Researcher: The target is a DUF2500 family protein from Holdemanella: MLRYTRNKYRKESISAKLIEKKEGEYFAIPGKVPSPEAFYELIFMTEEGMKTFEVSVFEYNVVDVGMEGTLVFQGYQLLSFGDWIKEFSL

The starting binder is a nanobody, numbered sequentially along its chain: EVQLVESGGGLVQAGGSLRLFCAASGFTLRGQVVAWLRQAPGKRREWVALITSDDRTDYADSVKDRFTISRDNAKNTVSLQMNSLKPEDTAIYFCARAGPKNNDLWGQGTQVTVSS

Co-folded model of the target and the binder:
Amino acid sequence: MLRYTRNKYRKESISAKLIEKKEGEYFAIPGKVPSPEAFYELIFMTEEGMKTFEVSVFEYNVVDVGMEGTLVFQGYQLLSFGDWIKEFSL
Amino acid sequence: EVQLVESGGGLVQAGGSLRLFCAASGFTLRGQVVAWLRQAPGKRREWVALITSDDRTDYADSVKDRFTISRDNAKNTVSLQMNSLKPEDTAIYFCARAGPKNNDLWGQGTQVTVSS
């Protein structure tokens, strides 16, 4: 997992609109017992283009398409979005 | 190899129409989130239109009711019909497909020039 071991990414902040929520399943890797794993993605439109983040089911379930707010992220990791997803410290 | 290639740009008089195409190779656009963005000289890039994985559409206020985005799965393209064109629509138009981990795929762009 590279997201938190790559502290060289700066926190970035940009206005964003949530345009799509995706959920799906990830199939088992060969050589392991097969099992589906759920994934959840949020896709935002910003002035810089689209930004896509994999998020937790908890983050996924507190937002809806059409919401607009400040998106804060670091590399591949969403940190906060508007008042709905808050950055955890500690 | 995966690519997006824009086409259909050109010179048109104000009030005219153009249709832009975004063709994908190496992957299918079916079920992908695709957007058109544009950048005029000296200005920031701005989004114009988008189509979601289930074919819902949305538009920037500046082009609403004049532009229409659509998907053609048989031709593996997304298009942008631009009507009632104005000089302020002059820009390089890019199509982009949303990618995981902020890894969007972009075309090289097509120039649209609207003369008064």

Where does it sit?

Modeller: Every structure and outcome here is a model's prediction, not a measurement. The site spans target strands and loops, with hydrophobic Ile19, Ile43, Met45 and Met50 alongside charged Lys17, Glu20 and Lys22. All three nanobody CDR loops and some framework residues touch it.

Researcher: Binder Asp104, in CDR3, rests against target Met50 and hydrogen-bonds to its backbone. Should Asp104→Asn be avoided?

Modeller: No, it improves predicted binding, and this mutant becomes the working design. Asn keeps both contacts, although binder Asp54 now lies near the like-charged target Glu20. A neutral amide may suit this spot because it can donate hydrogen bonds and costs less to bury.

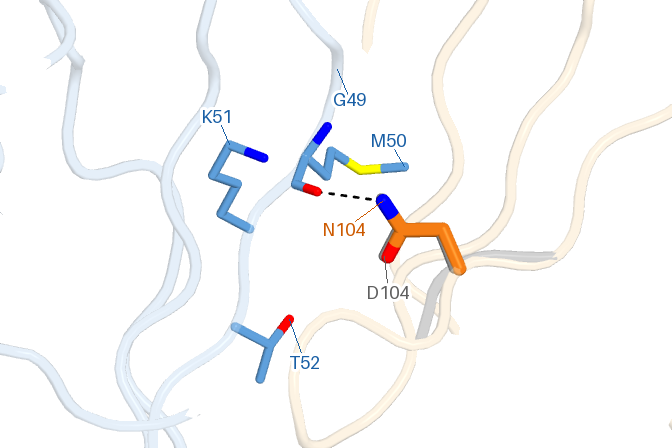
Asp104→Asn by target Met50, with the old side chain gray, the new one orange and target residues blue. The close-ups each come from a single predicted structure, whose polar contacts are dashed; the text follows the consensus of the predictions, so the two can differ.

Researcher: Ala98, in CDR3, touches target Ile43 and Met50. What would you anticipate from Ala98→Arg?

Modeller: A large predicted decline, so Ala stays. No reliable binding arrangement emerges. In this version of the binder, a long, charged side chain may be hard to accommodate.

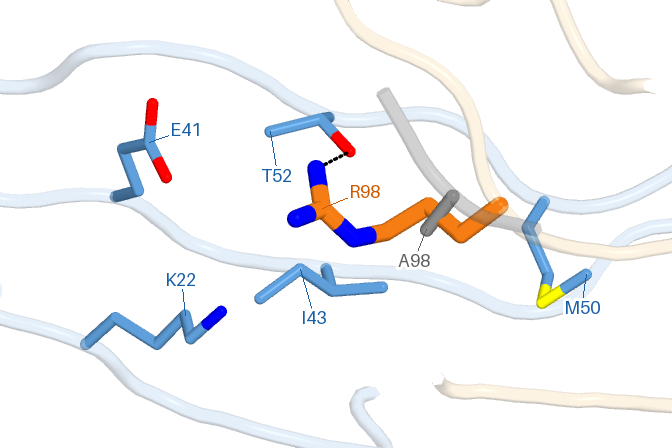
Ala98→Arg with target Lys22, Ile43, Met50 and Thr52.

Researcher: Binder Thr52, in CDR2, only grazes target Ile19 and Glu20. How would binding shift with Thr52→Tyr?

Modeller: It is predicted to weaken sharply, with no dependable placement on the target, so Thr stays. Light contact need not mean room for an aromatic ring.

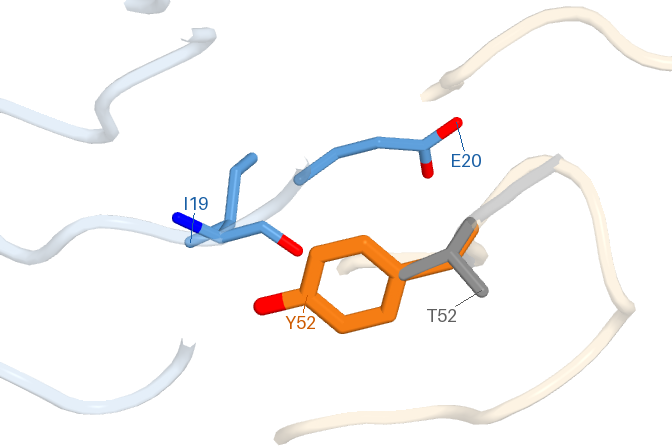
Thr52→Tyr, overlaid on the earlier design's pose, by target Ile19 and Glu20.

Researcher: Lys101, in CDR3, lies against target Tyr76. Should Lys101→Tyr be avoided?

Modeller: Not necessarily; predicted binding is about the same, though the working design keeps Lys. The ring also contacts Tyr76, suggesting that either side chain offers a usable surface. Binder Arg45 and Asn102 lose hydrogen bonds to the backbones of target Glu48 and Thr52, respectively.

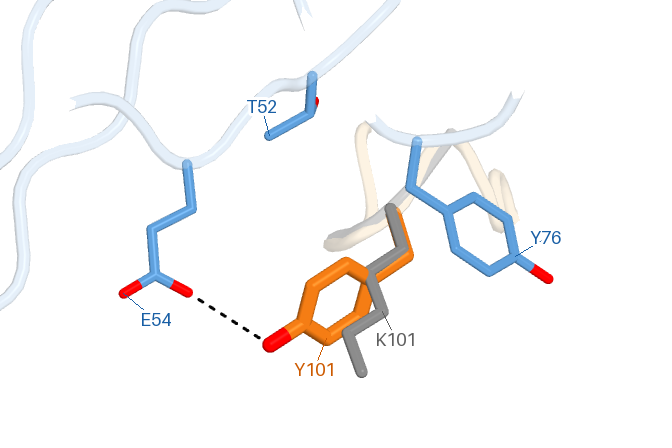
Lys101→Tyr with target Thr52 and Tyr76.

Researcher: Arg56, in CDR2, brushes target Ile19, Glu20 and Val65. What do you expect from Arg56→Gly?

Modeller: A predicted improvement, and it is carried forward. Gly makes no consistent target contact, and binder Arg45 loses its bond to target Glu48, so contacts don't explain the gain. Perhaps glycine lets the loop turn more easily.

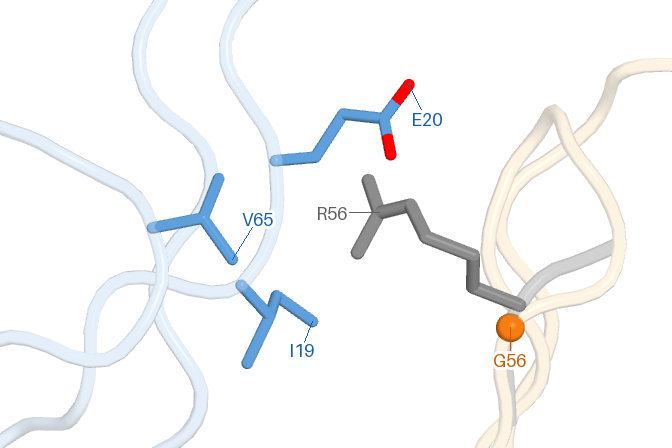
Arg56→Gly near target Ile19, Glu20 and Val65.

Researcher: Leu50, in CDR2, covers target Ile19 and Met45, while Gly99, in CDR3, makes a backbone hydrogen bond to target Thr52. How would binding shift with both Leu50→Phe and Gly99→Glu?

Modeller: It is predicted to strengthen, and both join the working design. Each position keeps its contacts. Binder Asn102 moves its hydrogen bond from the backbone of target Thr52 to that of Gly75, and binder Arg45 regains target Glu48. Phe may cover the hydrophobic patch more fully, but this mutant alone cannot divide the credit.

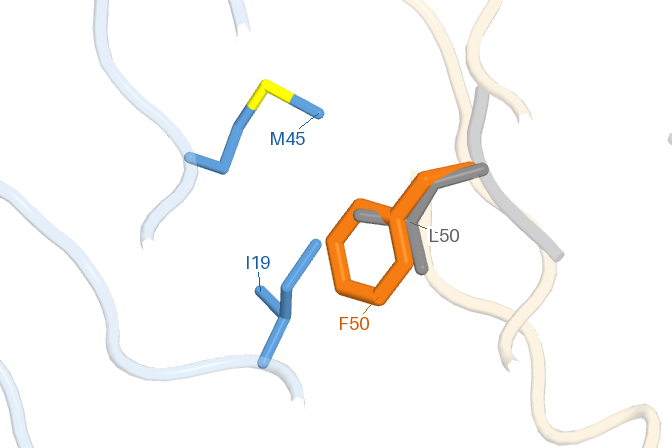
Leu50→Phe with target Ile19 and Met45.

Researcher: Asp58, in CDR2, forms a salt bridge with target Lys17. Should Asp58→Tyr be avoided?

Modeller: Yes, predicted binding drops steeply and no convincing complex forms, so Asp stays. Losing the charge pair is a plausible cause, as is the added bulk.

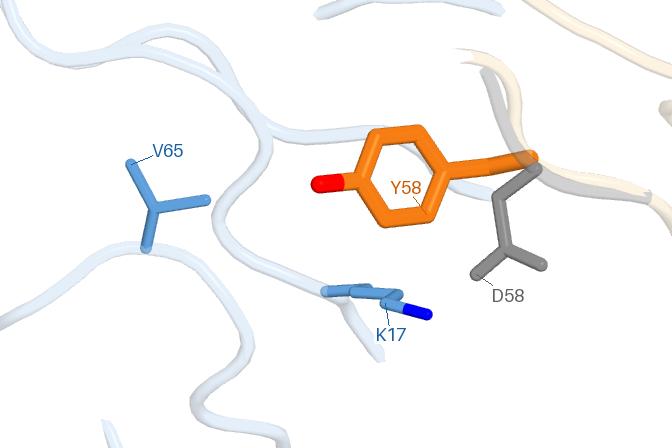
Asp58→Tyr, overlaid on the earlier design's pose, by target Lys17 and Val65.

Researcher: Binder Ala98 still touches target Ile43 and Met50. What would you anticipate from Ala98→Trp?

Modeller: A severe predicted decline, leaving the binder's position uncertain, so it is dropped. The broad, rigid indole probably does not fit, even beside hydrophobic partners.

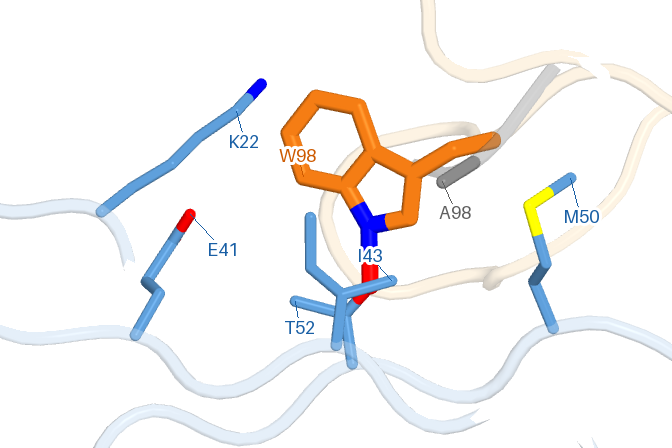
Ala98→Trp with target Ile43, Met50 and Thr52.

Researcher: Binder Phe50 sits on target Ile19 and Met45. How would binding shift with Phe50→Leu, keeping Glu99?

Modeller: It is predicted to weaken, so Phe stays. Leu reaches the same partners, while binder Arg45 loses its bond to target Glu48. This isolates a benefit from Phe, probably its larger, flatter surface.

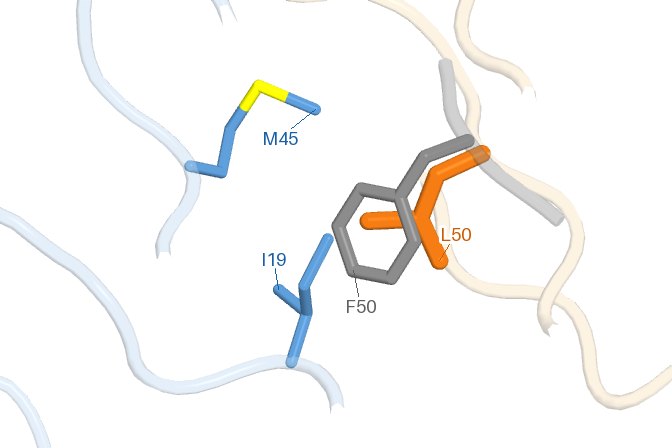
Phe50→Leu with target Ile19 and Met45.

Researcher: Binder Ala98 remains against target Ile43 and Met50. Should Ala98→Arg be avoided in the present working design?

Modeller: No, this time it boosts predicted binding and is kept. Arg retains both contacts and hydrogen-bonds to target Thr52, despite approaching positive Lys22. Binder Val33 shifts from target Glu20 and Ile43 to Met50, binder Ala35 gains target Met45, and binder Asn104 gains target Gly49, while the Arg45 bond disappears.

Unlike Trp, Arg may be slender and flexible enough to thread through. Gly56, Phe50 and Glu99 have all arrived since the earlier Arg mutant. Neighboring Glu99 might offset the charge, but which substitution matters is unresolved.

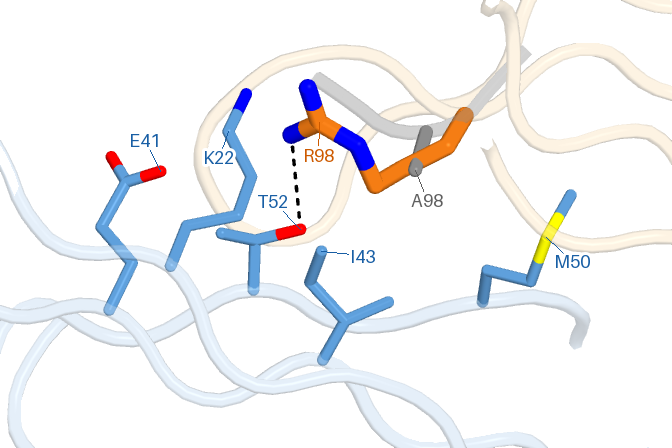
Ala98→Arg with target Lys22, Ile43, Met50 and Thr52.

Researcher: Binder Phe50 covers target Ile19 and Met45; binder Asn104 touches target Gly49 and Met50 and bonds to the latter's backbone. What do you expect from Phe50→Met with Asn104→Met?

Modeller: A large predicted decline, with no credible docking, so neither is kept. The pair removes an aromatic ring and a hydrogen-bonding amide, and either loss could be responsible.

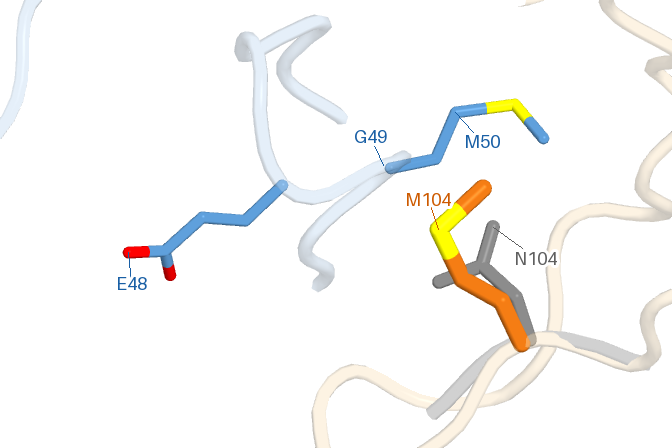
Asn104→Met, overlaid on the earlier design's pose, by target Gly49 and Met50.

Researcher: How would binding shift with just Asn104→Asp, at that same contact with target Gly49 and Met50?

Modeller: It is predicted to weaken drastically, with no settled arrangement, so Asn stays. The starting binder accommodated Asp, but both comparisons favor Asn. A carboxylate may sit poorly near backbone oxygens and the target's acidic Glu47 and Glu48.

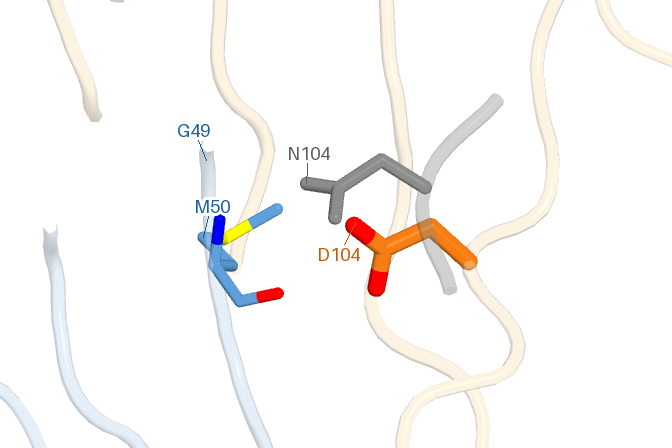
Asn104→Asp with target Gly49 and Met50.

Researcher: Ser53, in CDR2, hydrogen-bonds to target Glu20 through its backbone and side chain, and binder Asp58 pairs with target Lys17. Should Ser53→Gly with Asp58→Ala be avoided?

Modeller: Yes, predicted binding falls heavily and the placement becomes unreliable, so both are discarded. Two polar anchors go at once, and their separate costs are unknown.

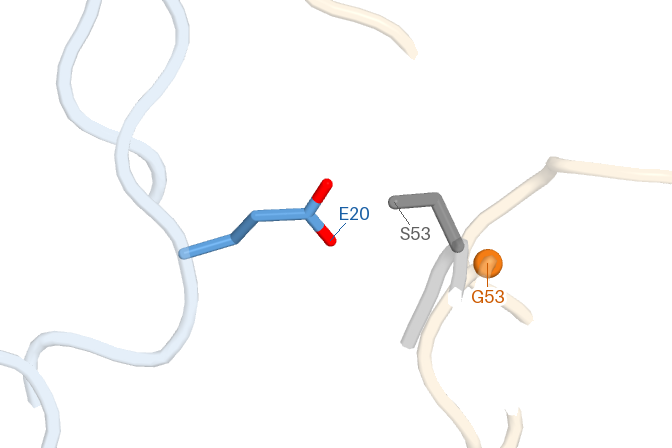
Ser53→Gly, overlaid on the earlier design's pose, by target Glu20.

Researcher: Ala35, in CDR1, nestles against target Met45 and Met50. What would you anticipate from Ala35→Gly?

Modeller: A predicted decline, so Ala stays. Gly hardly reaches either methionine, suggesting that the methyl group fills a small hydrophobic gap.

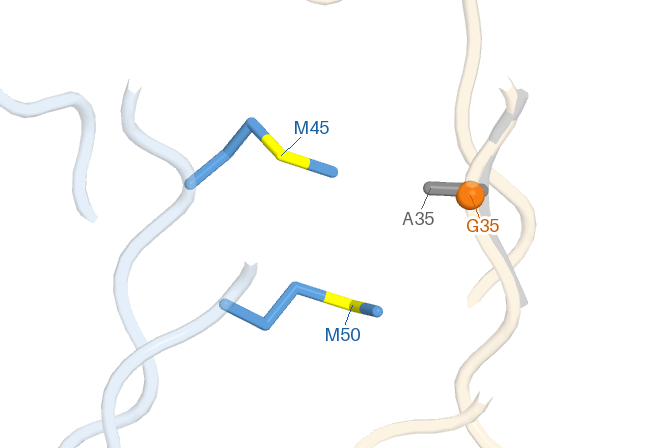
Ala35→Gly with target Met45 and Met50.

Researcher: Arg97, in CDR3, just skims target Met50. How would binding shift with Arg97→Pro?

Modeller: It is predicted to weaken greatly, with no trustworthy complex, so Arg stays. So light a contact hardly explains that. Proline restricts the backbone and lacks an amide hydrogen, so it may distort the base of CDR3.

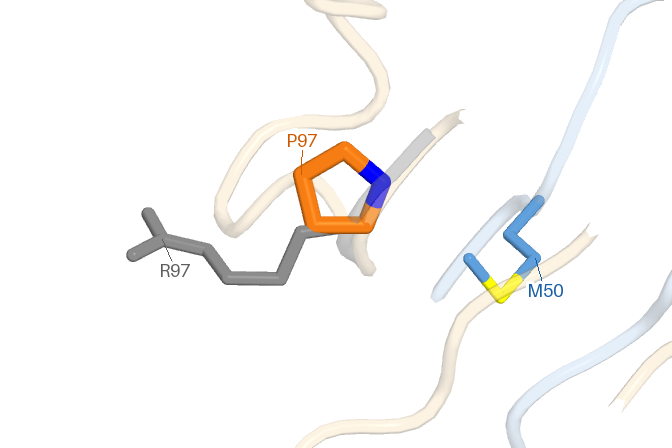
Arg97→Pro near target Met50.

Researcher: Binder Ser53 bonds to target Glu20, and binder Asn104 to the backbone of target Met50. Should Ser53→Leu with Asn104→Thr be avoided?

Modeller: Yes, predicted binding drops sharply, without a clear docking position, and neither is kept. Leu has no hydroxyl for Glu20, and shorter, branched Thr may miss the backbone. Either could be to blame.

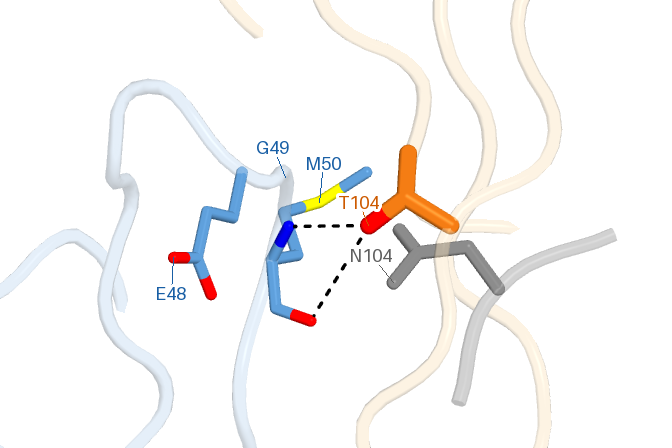
Asn104→Thr with target Glu48, Gly49 and Met50.

Researcher: Binder Phe50 contacts target Ile19 and Met45; binder Lys101 lies on target Tyr76 and pairs backbone to backbone with target Thr52. What do you expect from Phe50→Ile with Lys101→Arg?

Modeller: A large predicted decline, with no reliable fit, so both are dropped. The earlier Leu result makes losing Phe a suspect, but Arg101 is not tested alone.

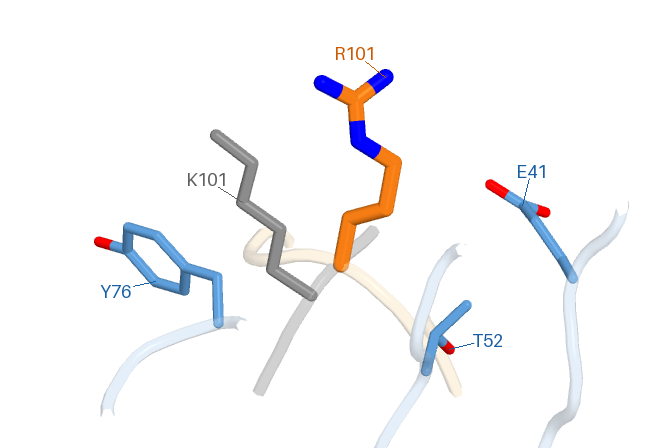
Lys101→Arg, overlaid on the earlier design's pose, by target Thr52 and Tyr76.

Researcher: Which design comes out best overall?

Modeller: The one carrying Leu50→Phe, Arg56→Gly, Ala98→Arg, Gly99→Glu and Asp104→Asn. Its interface is confidently modelled, and its predicted binding is far better than the starting binder's: EVQLVESGGGLVQAGGSLRLFCAASGFTLRGQVVAWLRQAPGKRREWVAFITSDDGTDYADSVKDRFTISRDNAKNTVSLQMNSLKPEDTAIYFCARREPKNNNLWGQGTQVTVSS

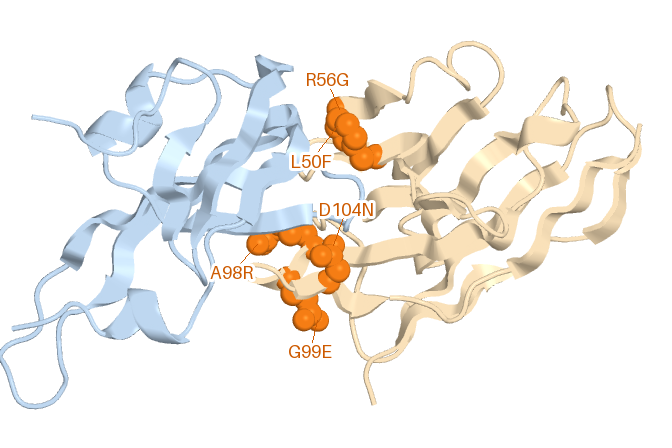
The final complex, with the target pale blue, the binder pale orange and side chains that differ from the start as orange spheres.

Researcher: So what does this target want from a binder?

Modeller: The predictions favor close hydrophobic cover of target Ile19, Met45 and Met50, supplied by binder Phe50, Ala35, Val33 and framework Trp47. Around that, they favor polar partners: binder Asp58 for target Lys17, Ser53 for Glu20, and neutral Asn104 for the Met50 backbone. Binder Arg98 adds packing and a bond to target Thr52, but helps only in the later setting that includes Gly56, Phe50 and Glu99. Binder position 101 accepts Lys or Tyr against target Tyr76, and position 56 needs no side chain.

In the binder, the predictions argue against Tyr at 52 or 58, Trp at 98, Pro at 97, Asp at 104, and trimming Phe50 or Ala35.